# Reading a nanobody interface on a short-chain dehydrogenase/reductase

An isoleucine in a glycine-rich stretch of helix and loop is the landmark of this site. It belongs to the target, a short-chain dehydrogenase/reductase (SDR) from Nitrososphaerota, possibly represented here by a single domain. The binder was a 121-residue nanobody, numbered sequentially rather than by an antibody scheme.

Target sequence: MSIEGKVAIITGASSGIGYATALALSKAGAKVAIGARRTDKLEQLENEIKKSGGEVLSQKLDVTKKTDCDAIVEQAIKKWGTVDILVNNAGLMPLSFIKSLKVDEWEQMIDVNIKGVLYCTAAVIPHLKEKNQVI

Starting nanobody: QVQLQESGGGVVGPGGSLRLACAFSGRTSSIFVTAWFRQTPGEERDFVAAIIWSKGTTSYGDFVEGRFTITRDNAKNTVNLQMNFLKPEDTADYYCAALVALGVGVFLDYWGQGTQVTVSS

In silico complex, binder last:
């Protein structure tokens, strides 16, 4: 898959492999939209990408809120006209989950790990189909 | 799905070298990005190095300062971190991670259990 010139959205980009992925994709020539709940770390990543000459936008993103998922997709479309790649990196796995799962922790894991992936994926797919169905 | 196992950690004196390895097993054909992170107790994980699996494009954390090199071995399904000129500040648990494609441009992350690196002063 060619990465040069592609537009990527990365969720959970403030830390972990999402942060690393955003840097690597930008160095490979992608335009990156970075989203996470923690905006201070996003600003740091955005500045690092800009210093390297990369194209970036940042957006506060709670993947459990469908409106946030819709918003980052809309911003990427507004800025670059397309979305080619979605990296679903926001996740939650409390250590207590394996040994003593509580119902409220179970609900939080479903919201982040399942609903979050579905919300961001659902936001991207219609724009991919519209792009590919140009007459 | 994908399992990751780190190895190669240990104790070394200042200025020494270590080579960490991360072996991938399970459904490894969809690995997109692999990376190394490190963590000291009470701190957040720091980004060390990443490599795009298909292209070999690498990225490093600023503190690396040219001392570490990430490489991949597609035949062995491993990613390696060569660490040179180690400093006491490099003492940490080192974790490998992989971003794995689910299809349609959607990816999820997987993490290893960690390997300890200790640089004694």
């Amino acid at each position: 898959m060619s990465i040069e010139g592609k537009v990527a959205i990365i969720t959970g980009a403030s830390s972990g492999i999402g942060y690393a992925t955003a840097l690597a994709l930008s160095k490979a020539g992608a335009k990156v939209a970075i989203g996470a709940r923690r905006t201070d770390k996003l600003e740091q990543l955005e500045n690092e990408i800009k210093k390297s000459g990369g194209e970036v936008l940042s957006q506060k993103l709670d993947v459990t809120k469908k409106t946030d998922c819709d918003a980052i997709v809309e911003q990427a479309i507004k800025k670059w006209g397309t979305v080619d790649i979605l990296v679903n990196n926001a996740g939650l796995m409390p250590l207590s989950f394996i040994k003593s799962l509580k119902v409220d922790e179970w609900e939080q894991m479903i919201d982040v790990n399942i609903k979050g992936v579905l919300y961001c994926t659902a936001a991207v797919i219609p724009h991919l189909k519209e792009k590919n169905q140009v007459i | 799905q994908v399992q990751l196992q780190e190895s190669g950690g240990g104790v070394v004196g200042p200025g020494g070298s270590l080579r960490l390895a991360c072996a991938f097993s399970g459904r490894t054909s969809s690995i997109f990005v692999t990376a190394w992170f490190r963590q000291t107790p009470g701190e957040e994980r720091d980004f060390v190095a990443a490599i795009i699996w298909s292209k070999g494009t690498t990225s490093y954390g600023d503190f690396v300062e040219g001392r570490f090199t990430i490489t991949r071995d597609n035949a062995k399904n491993t990613v390696n971190l060569q660490m040179n000129f180690l400093k006491p500040e490099d003492t940490a648990d080192y974790y490998c991670a992989a971003l794995v494609a689910l299809g349609v441009g959607v990816f999820l992350d997987y993490w290893g259990q960690g390997t300890q690196v200790t640089v004694s002063s």

Every structure and outcome below came from computational prediction of the complex, not from measurement.

That isoleucine, the target's I17, initially met the binder's framework F37 and CDR3 L99. CDR2 lay against the target's helical residues A24, L25, K27 and A28, while CDR3 also reached V87 on a strand. Each round made one or more swaps in the template, meaning the best design so far.

## Round 1: L99F, F107M and L108P

All three swaps fell in CDR3. L99 had rested on the target's I17 and T21, F107 had touched V87, and L108 had no consistent partner. For this variant, the predicted strength of binding shrank, and the template stayed.

The variant could not be placed reliably on the target. Reshaping two hydrophobic contacts or removing a backbone NH with proline could have been responsible, but the effects could not be separated.

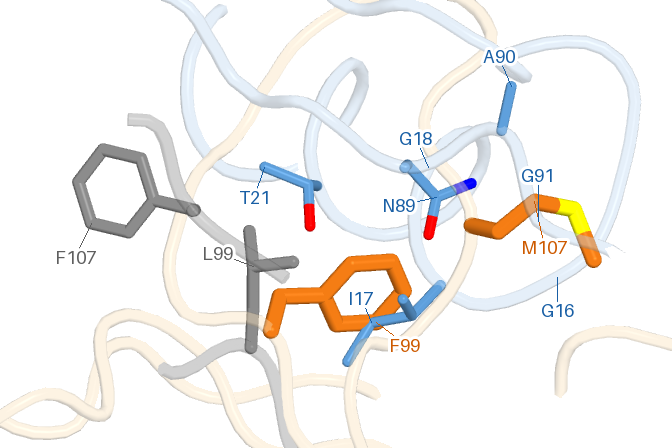
F107M and L99F overlaid on the earlier pose near target I17, T21 and N89, with old side chains gray, new ones orange and target residues blue. Only one of the repeated predictions is pictured each time, with dashes for its possible hydrogen bonds; a bond that most other predictions lack is treated as absent in the text.

## Round 2: L99D

This time the leucine against the target's I17 and T21 was changed alone. With aspartate swapped in, the nanobody ended up a weaker binder in the prediction, and the swap was dropped.

No dependable pose emerged. Aspartate probably paid to shed its water while offering little nonpolar surface in return.

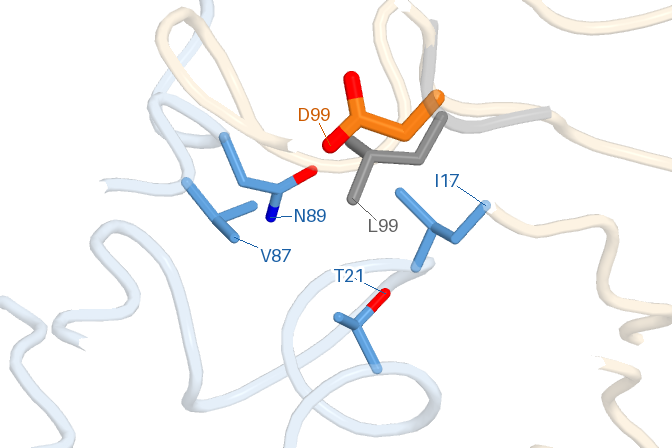
L99D overlaid on the earlier pose, with target I17, T21, V87 and N89.

## Round 3: T57L, L108I and D109L

T57 in CDR2 had lain against the target's K27 and A28. In CDR3, L108 lacked a steady contact and D109 only grazed I17. The predicted effect on affinity was detrimental, so the starting design remained the template.

The binding arrangement became uncertain, leaving no contacts to show which swap mattered.

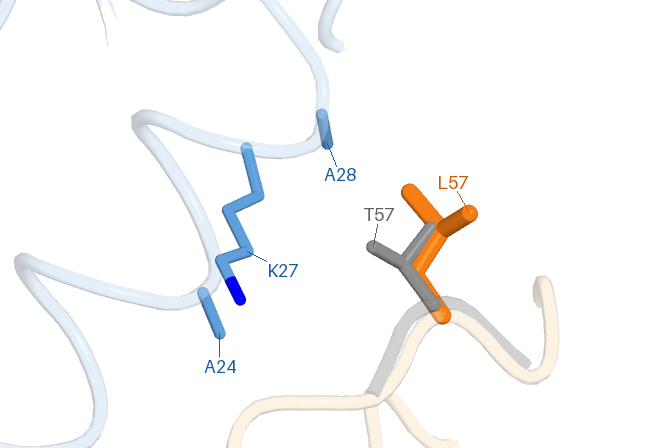
T57L overlaid on the earlier pose, beside target A24, K27 and A28.

## Round 4: D109P

The CDR3 aspartate that grazed the target's I17 became proline. Here is what that did to the binder: it raised predicted affinity greatly. D109P was carried forward.

P109 settled against the target's N89, and the interface shifted. The binder's F107 left V87 and formed a backbone hydrogen bond with L86, V106 gained contact with L86, and F32 reached I85, although I52 lost I3. Proline restricts backbone motion, so it may have held CDR3 in a shape suited to pairing with the target's strand. Removing a charge near I17 may also have helped.

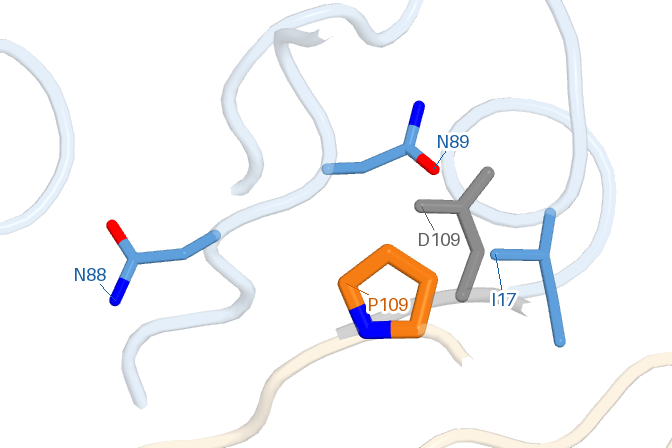
D109P with target I17, N88 and N89.

## Round 5: L99D

In the new template, CDR3's L99 touched the target's V87 as well as I17 and T21. For the aspartate variant, the modelled strength of binding shrank sharply, and leucine stayed.

Again the complex could not be modelled with confidence. The same result in two backgrounds suggested that this largely nonpolar patch is a poor home for a negative charge.

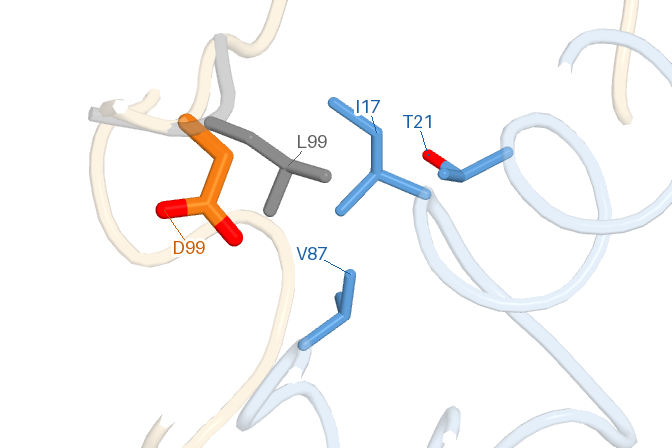
L99D overlaid on the earlier pose, among target I17, T21 and V87.

## Round 6: V33I, A97T and L99F

V33 in CDR1 had brushed the target's I17 and T21. In CDR3, A97 had rested on I17, and L99 on I17, T21 and V87. With these swaps, the nanobody ended up a much weaker predicted binder, and none was kept.

No trustworthy pose was found. Three larger side chains converging on I17 may have crowded it, though no single one could be blamed.

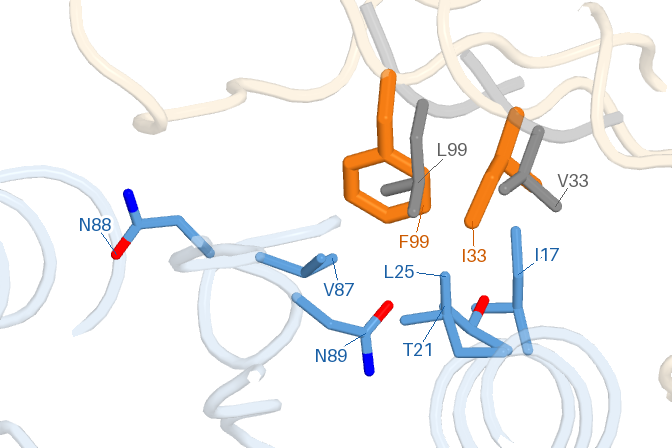
L99F and V33I near target I17, T21, L25 and V87.

## Round 7: T57L

The CDR2 threonine against the target's K27 and A28 was now changed by itself. The expected effect on affinity was detrimental, and the template kept T57.

Leucine touched the same residues, but the binder's neighboring T58 lost its backbone hydrogen bond to K27. Threonine branches at its beta carbon, which favors an extended backbone. Leucine branches farther out and may have supported that geometry less well.

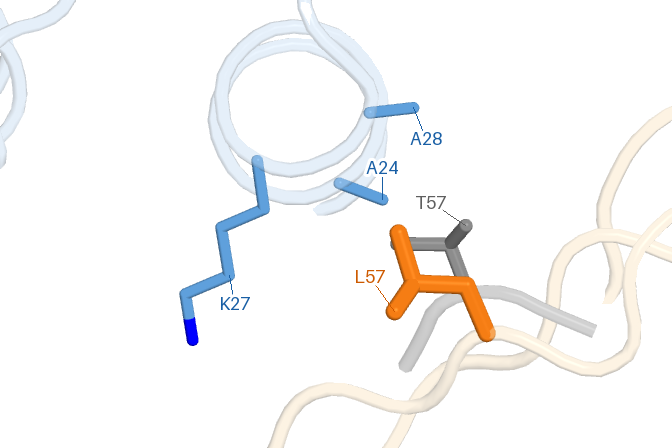
T57L beside target A24, K27 and A28.

## Round 8: G103L

G103 in CDR3 had made no lasting contact with the target. Replacing it with leucine raised predicted affinity, and G103L joined D109P in the template.

L103 only skimmed the target's T121 and I125, while the binder's V104 gained contact with Q133. Such light contacts hardly explained the gain. Replacing a flexible glycine may have steadied the loop.

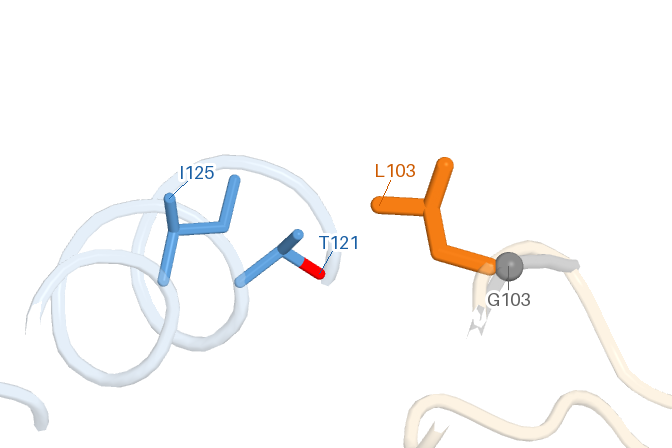
G103L with target T121 and I125.

## Round 9: I52M

I52 in CDR2 had sat against the target's A24 and L25. For the methionine variant, the computed strength of binding shrank substantially, so isoleucine stayed.

M52 touched A24 and reached I3, but lost L25. Elsewhere, the binder's F47, T57 and S59 lost contact with Y19, A28 and A24, respectively. The longer, more flexible side chain probably disturbed how this face of the nanobody sat on the helix.

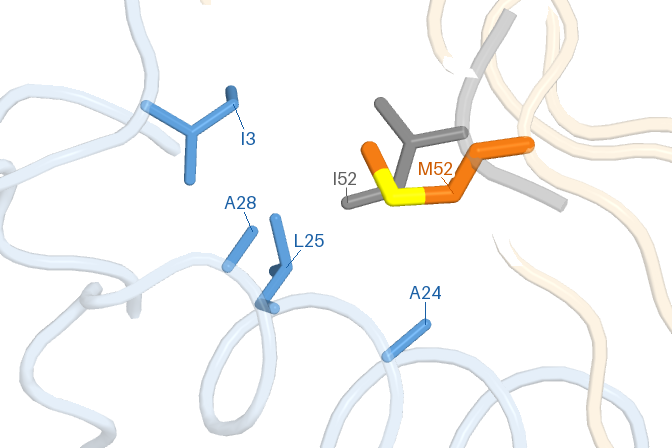
I52M among target I3, A24, L25 and A28.

## Round 10: T57I

CDR2's T57 still lay against the target's K27 and A28. With isoleucine swapped in, the nanobody was predicted to bind much like the template, which went unchanged.

I57 kept both contacts. Isoleucine shares threonine's beta branch but lacks its hydroxyl, so together with the leucine result this suggested that shape mattered more here than polarity.

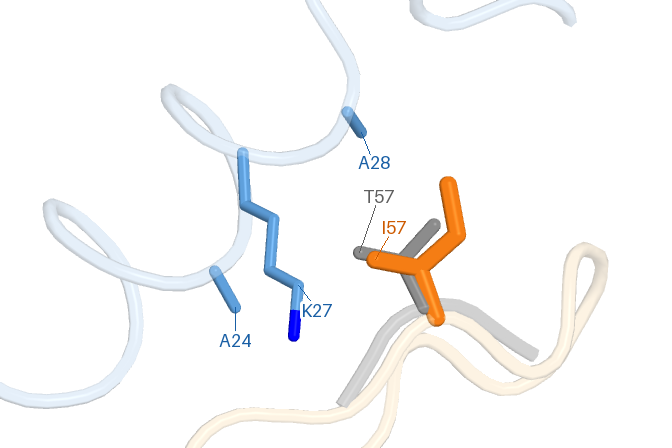
T57I beside target A24, K27 and A28.

## Round 11: F107R

F107 in CDR3 had leaned on the target's I85 while its backbone hydrogen-bonded to L86 and N88. The predicted effect of arginine on affinity was strongly detrimental, and the swap was discarded.

The variant had no well-defined placement. Arginine can make the same backbone bonds in principle, but its charged tip probably suited the hydrophobic strand poorly, unsettling the pairing.

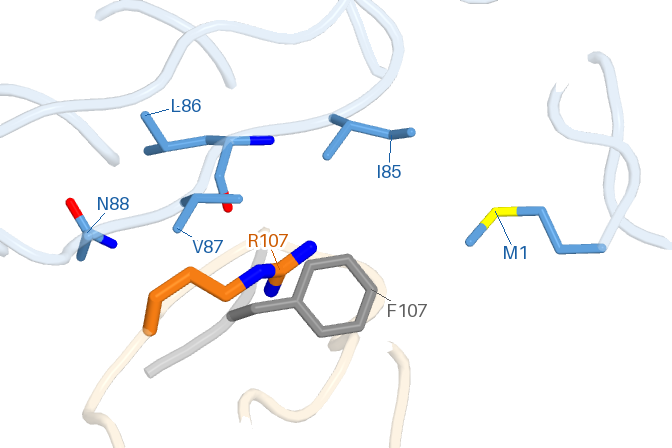
F107R overlaid on the earlier pose, with target M1 and I85 through N88.

## Round 12: F32L, A50N and K55D

F32 in CDR1 had contacted the target's M1, I3, L25 and I85. In CDR2, A50 had barely reached A20, and K55 had no regular partner. Together, the swaps raised predicted affinity, and all three entered the template.

L32 retained L25 and I85, N50 hydrogen-bonded to the backbone of A20, and D55 lightly touched A28. The binder's I52 regained I3, S54 hydrogen-bonded to the backbone of M1, and W111 met I17. Meanwhile, its A35 lost I17, F47 lost Y19, and S59 lost A24. The new hydrogen bonds may have outweighed the lost packing, but the credit belonged to the set.

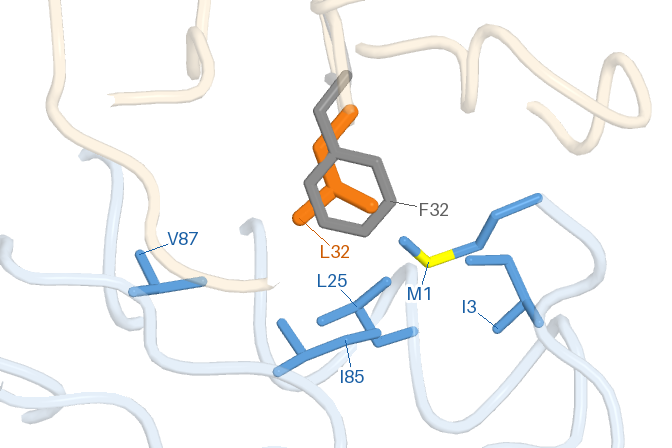
F32L with target M1, I3, L25, I85 and V87.

## Round 13: V106I

V106 in CDR3 had nestled against the target's L86 and T121. For the isoleucine variant, the predicted strength of binding persisted at about the same level, and valine was retained.

I106 kept those contacts and added V124 and L128. There was apparently room for another carbon, but touching more residues brought no clear benefit.

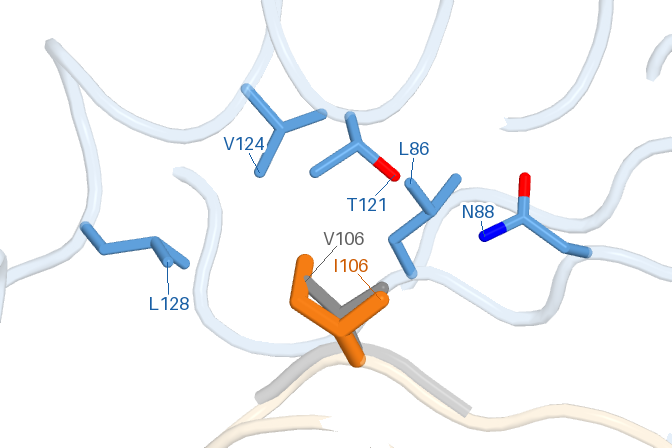
V106I with target L86, N88, T121, V124 and L128.

## Round 14: D55S, L99Y and V104I

D55 in CDR2 had grazed the target's A28. In CDR3, L99 had covered I17, T21 and V87, while V104 had brushed L128, K131 and N132. With these swaps, the nanobody ended up a weaker binder in the model, and the template stood.

S55 still grazed A28, and I104 moved to E130 and I135. Y99 kept leucine's partners and added packing and a hydrogen bond with N89, so an aromatic ring could fit there. These contacts did not explain the decline.

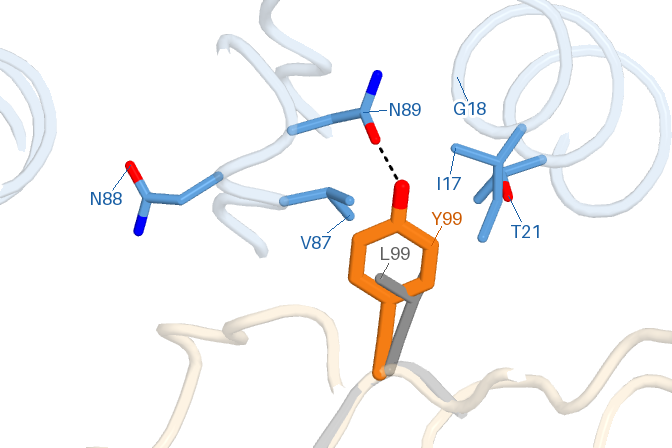
L99Y among target I17, T21, V87 and N89.

## Round 15: I52K, V106W and P109K

I52 in CDR2 had touched the target's I3, A24 and L25. In CDR3, V106 had met L86 and T121, and P109 lay lightly against I17, N88 and N89. The expected effect on affinity was severely detrimental, and all three swaps were dropped.

No credible pose remained. A charge among hydrophobic residues, a bulky ring in valine's place and the loss of proline's constraint were all plausible causes.

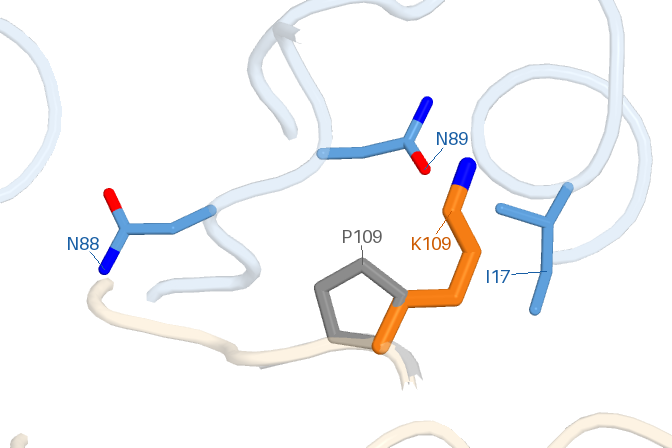
P109K overlaid on the earlier pose, near target I17, N88 and N89.

## Round 16: T57I

This CDR2 swap returned on the updated template, where T57 still met the target's K27 and A28. It left predicted affinity essentially unchanged and was not adopted.

Isoleucine again preserved both contacts, supporting the inference that either beta-branched residue suited the position.

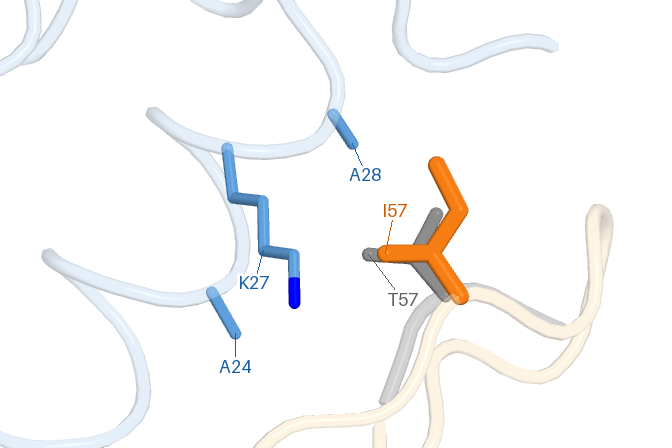
T57I with target A24, K27 and A28.

## The final design

The best design was the template established in round 12, carrying F32L, A50N, K55D, G103L and D109P. Its predicted binding was far stronger than that of the start, and its interface was modelled with confidence.

Final nanobody: QVQLQESGGGVVGPGGSLRLACAFSGRTSSILVTAWFRQTPGEERDFVANIIWSDGTTSYGDFVEGRFTITRDNAKNTVNLQMNFLKPEDTADYYCAALVALLVGVFLPYWGQGTQVTVSS

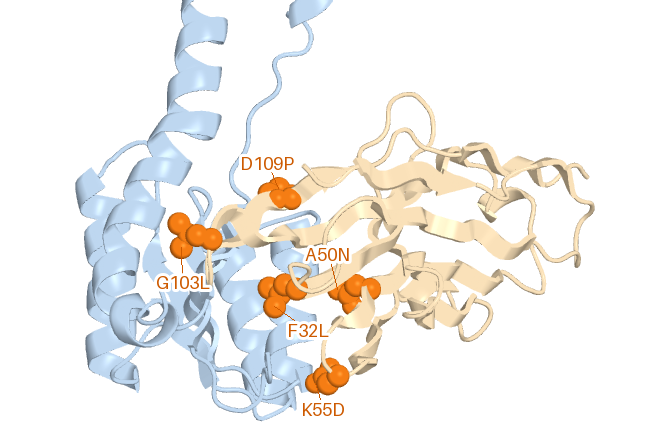
The whole final complex, with the target pale blue, the binder pale orange and the side chains that differ from the start shown as orange spheres.

## What this target wants from a binder

The predictions favored a CDR3 that paired with the target's strand, through backbone hydrogen bonds from the binder's G105 and F107 to L86, and from F107 to N88. Hydrophobic side chains accompanied that pairing: phenylalanine at binder position 107 against I85, valine or isoleucine at 106 against L86 and T121, and L108 against N88 and V117. Proline at 109 and leucine at 103 each helped, perhaps by shaping the loop.

Around the target's I17, the models favored leucine at binder position 99, alongside framework F37 and W111. Farther along that helix, they favored isoleucine at 52 against A24 and L25, and threonine or isoleucine at 57 against K27 and A28. The binder's L32, N50 and D55 were supported only as a group.

The predictions argued against aspartate at binder position 99, arginine at 107, methionine at 52 and leucine at 57. Aromatic residues at 99 appeared only in unsuccessful combinations, so their own effect stayed unresolved. Overall, well-fitted nonpolar side chains and intact backbone hydrogen bonds were favored over simply adding contacts.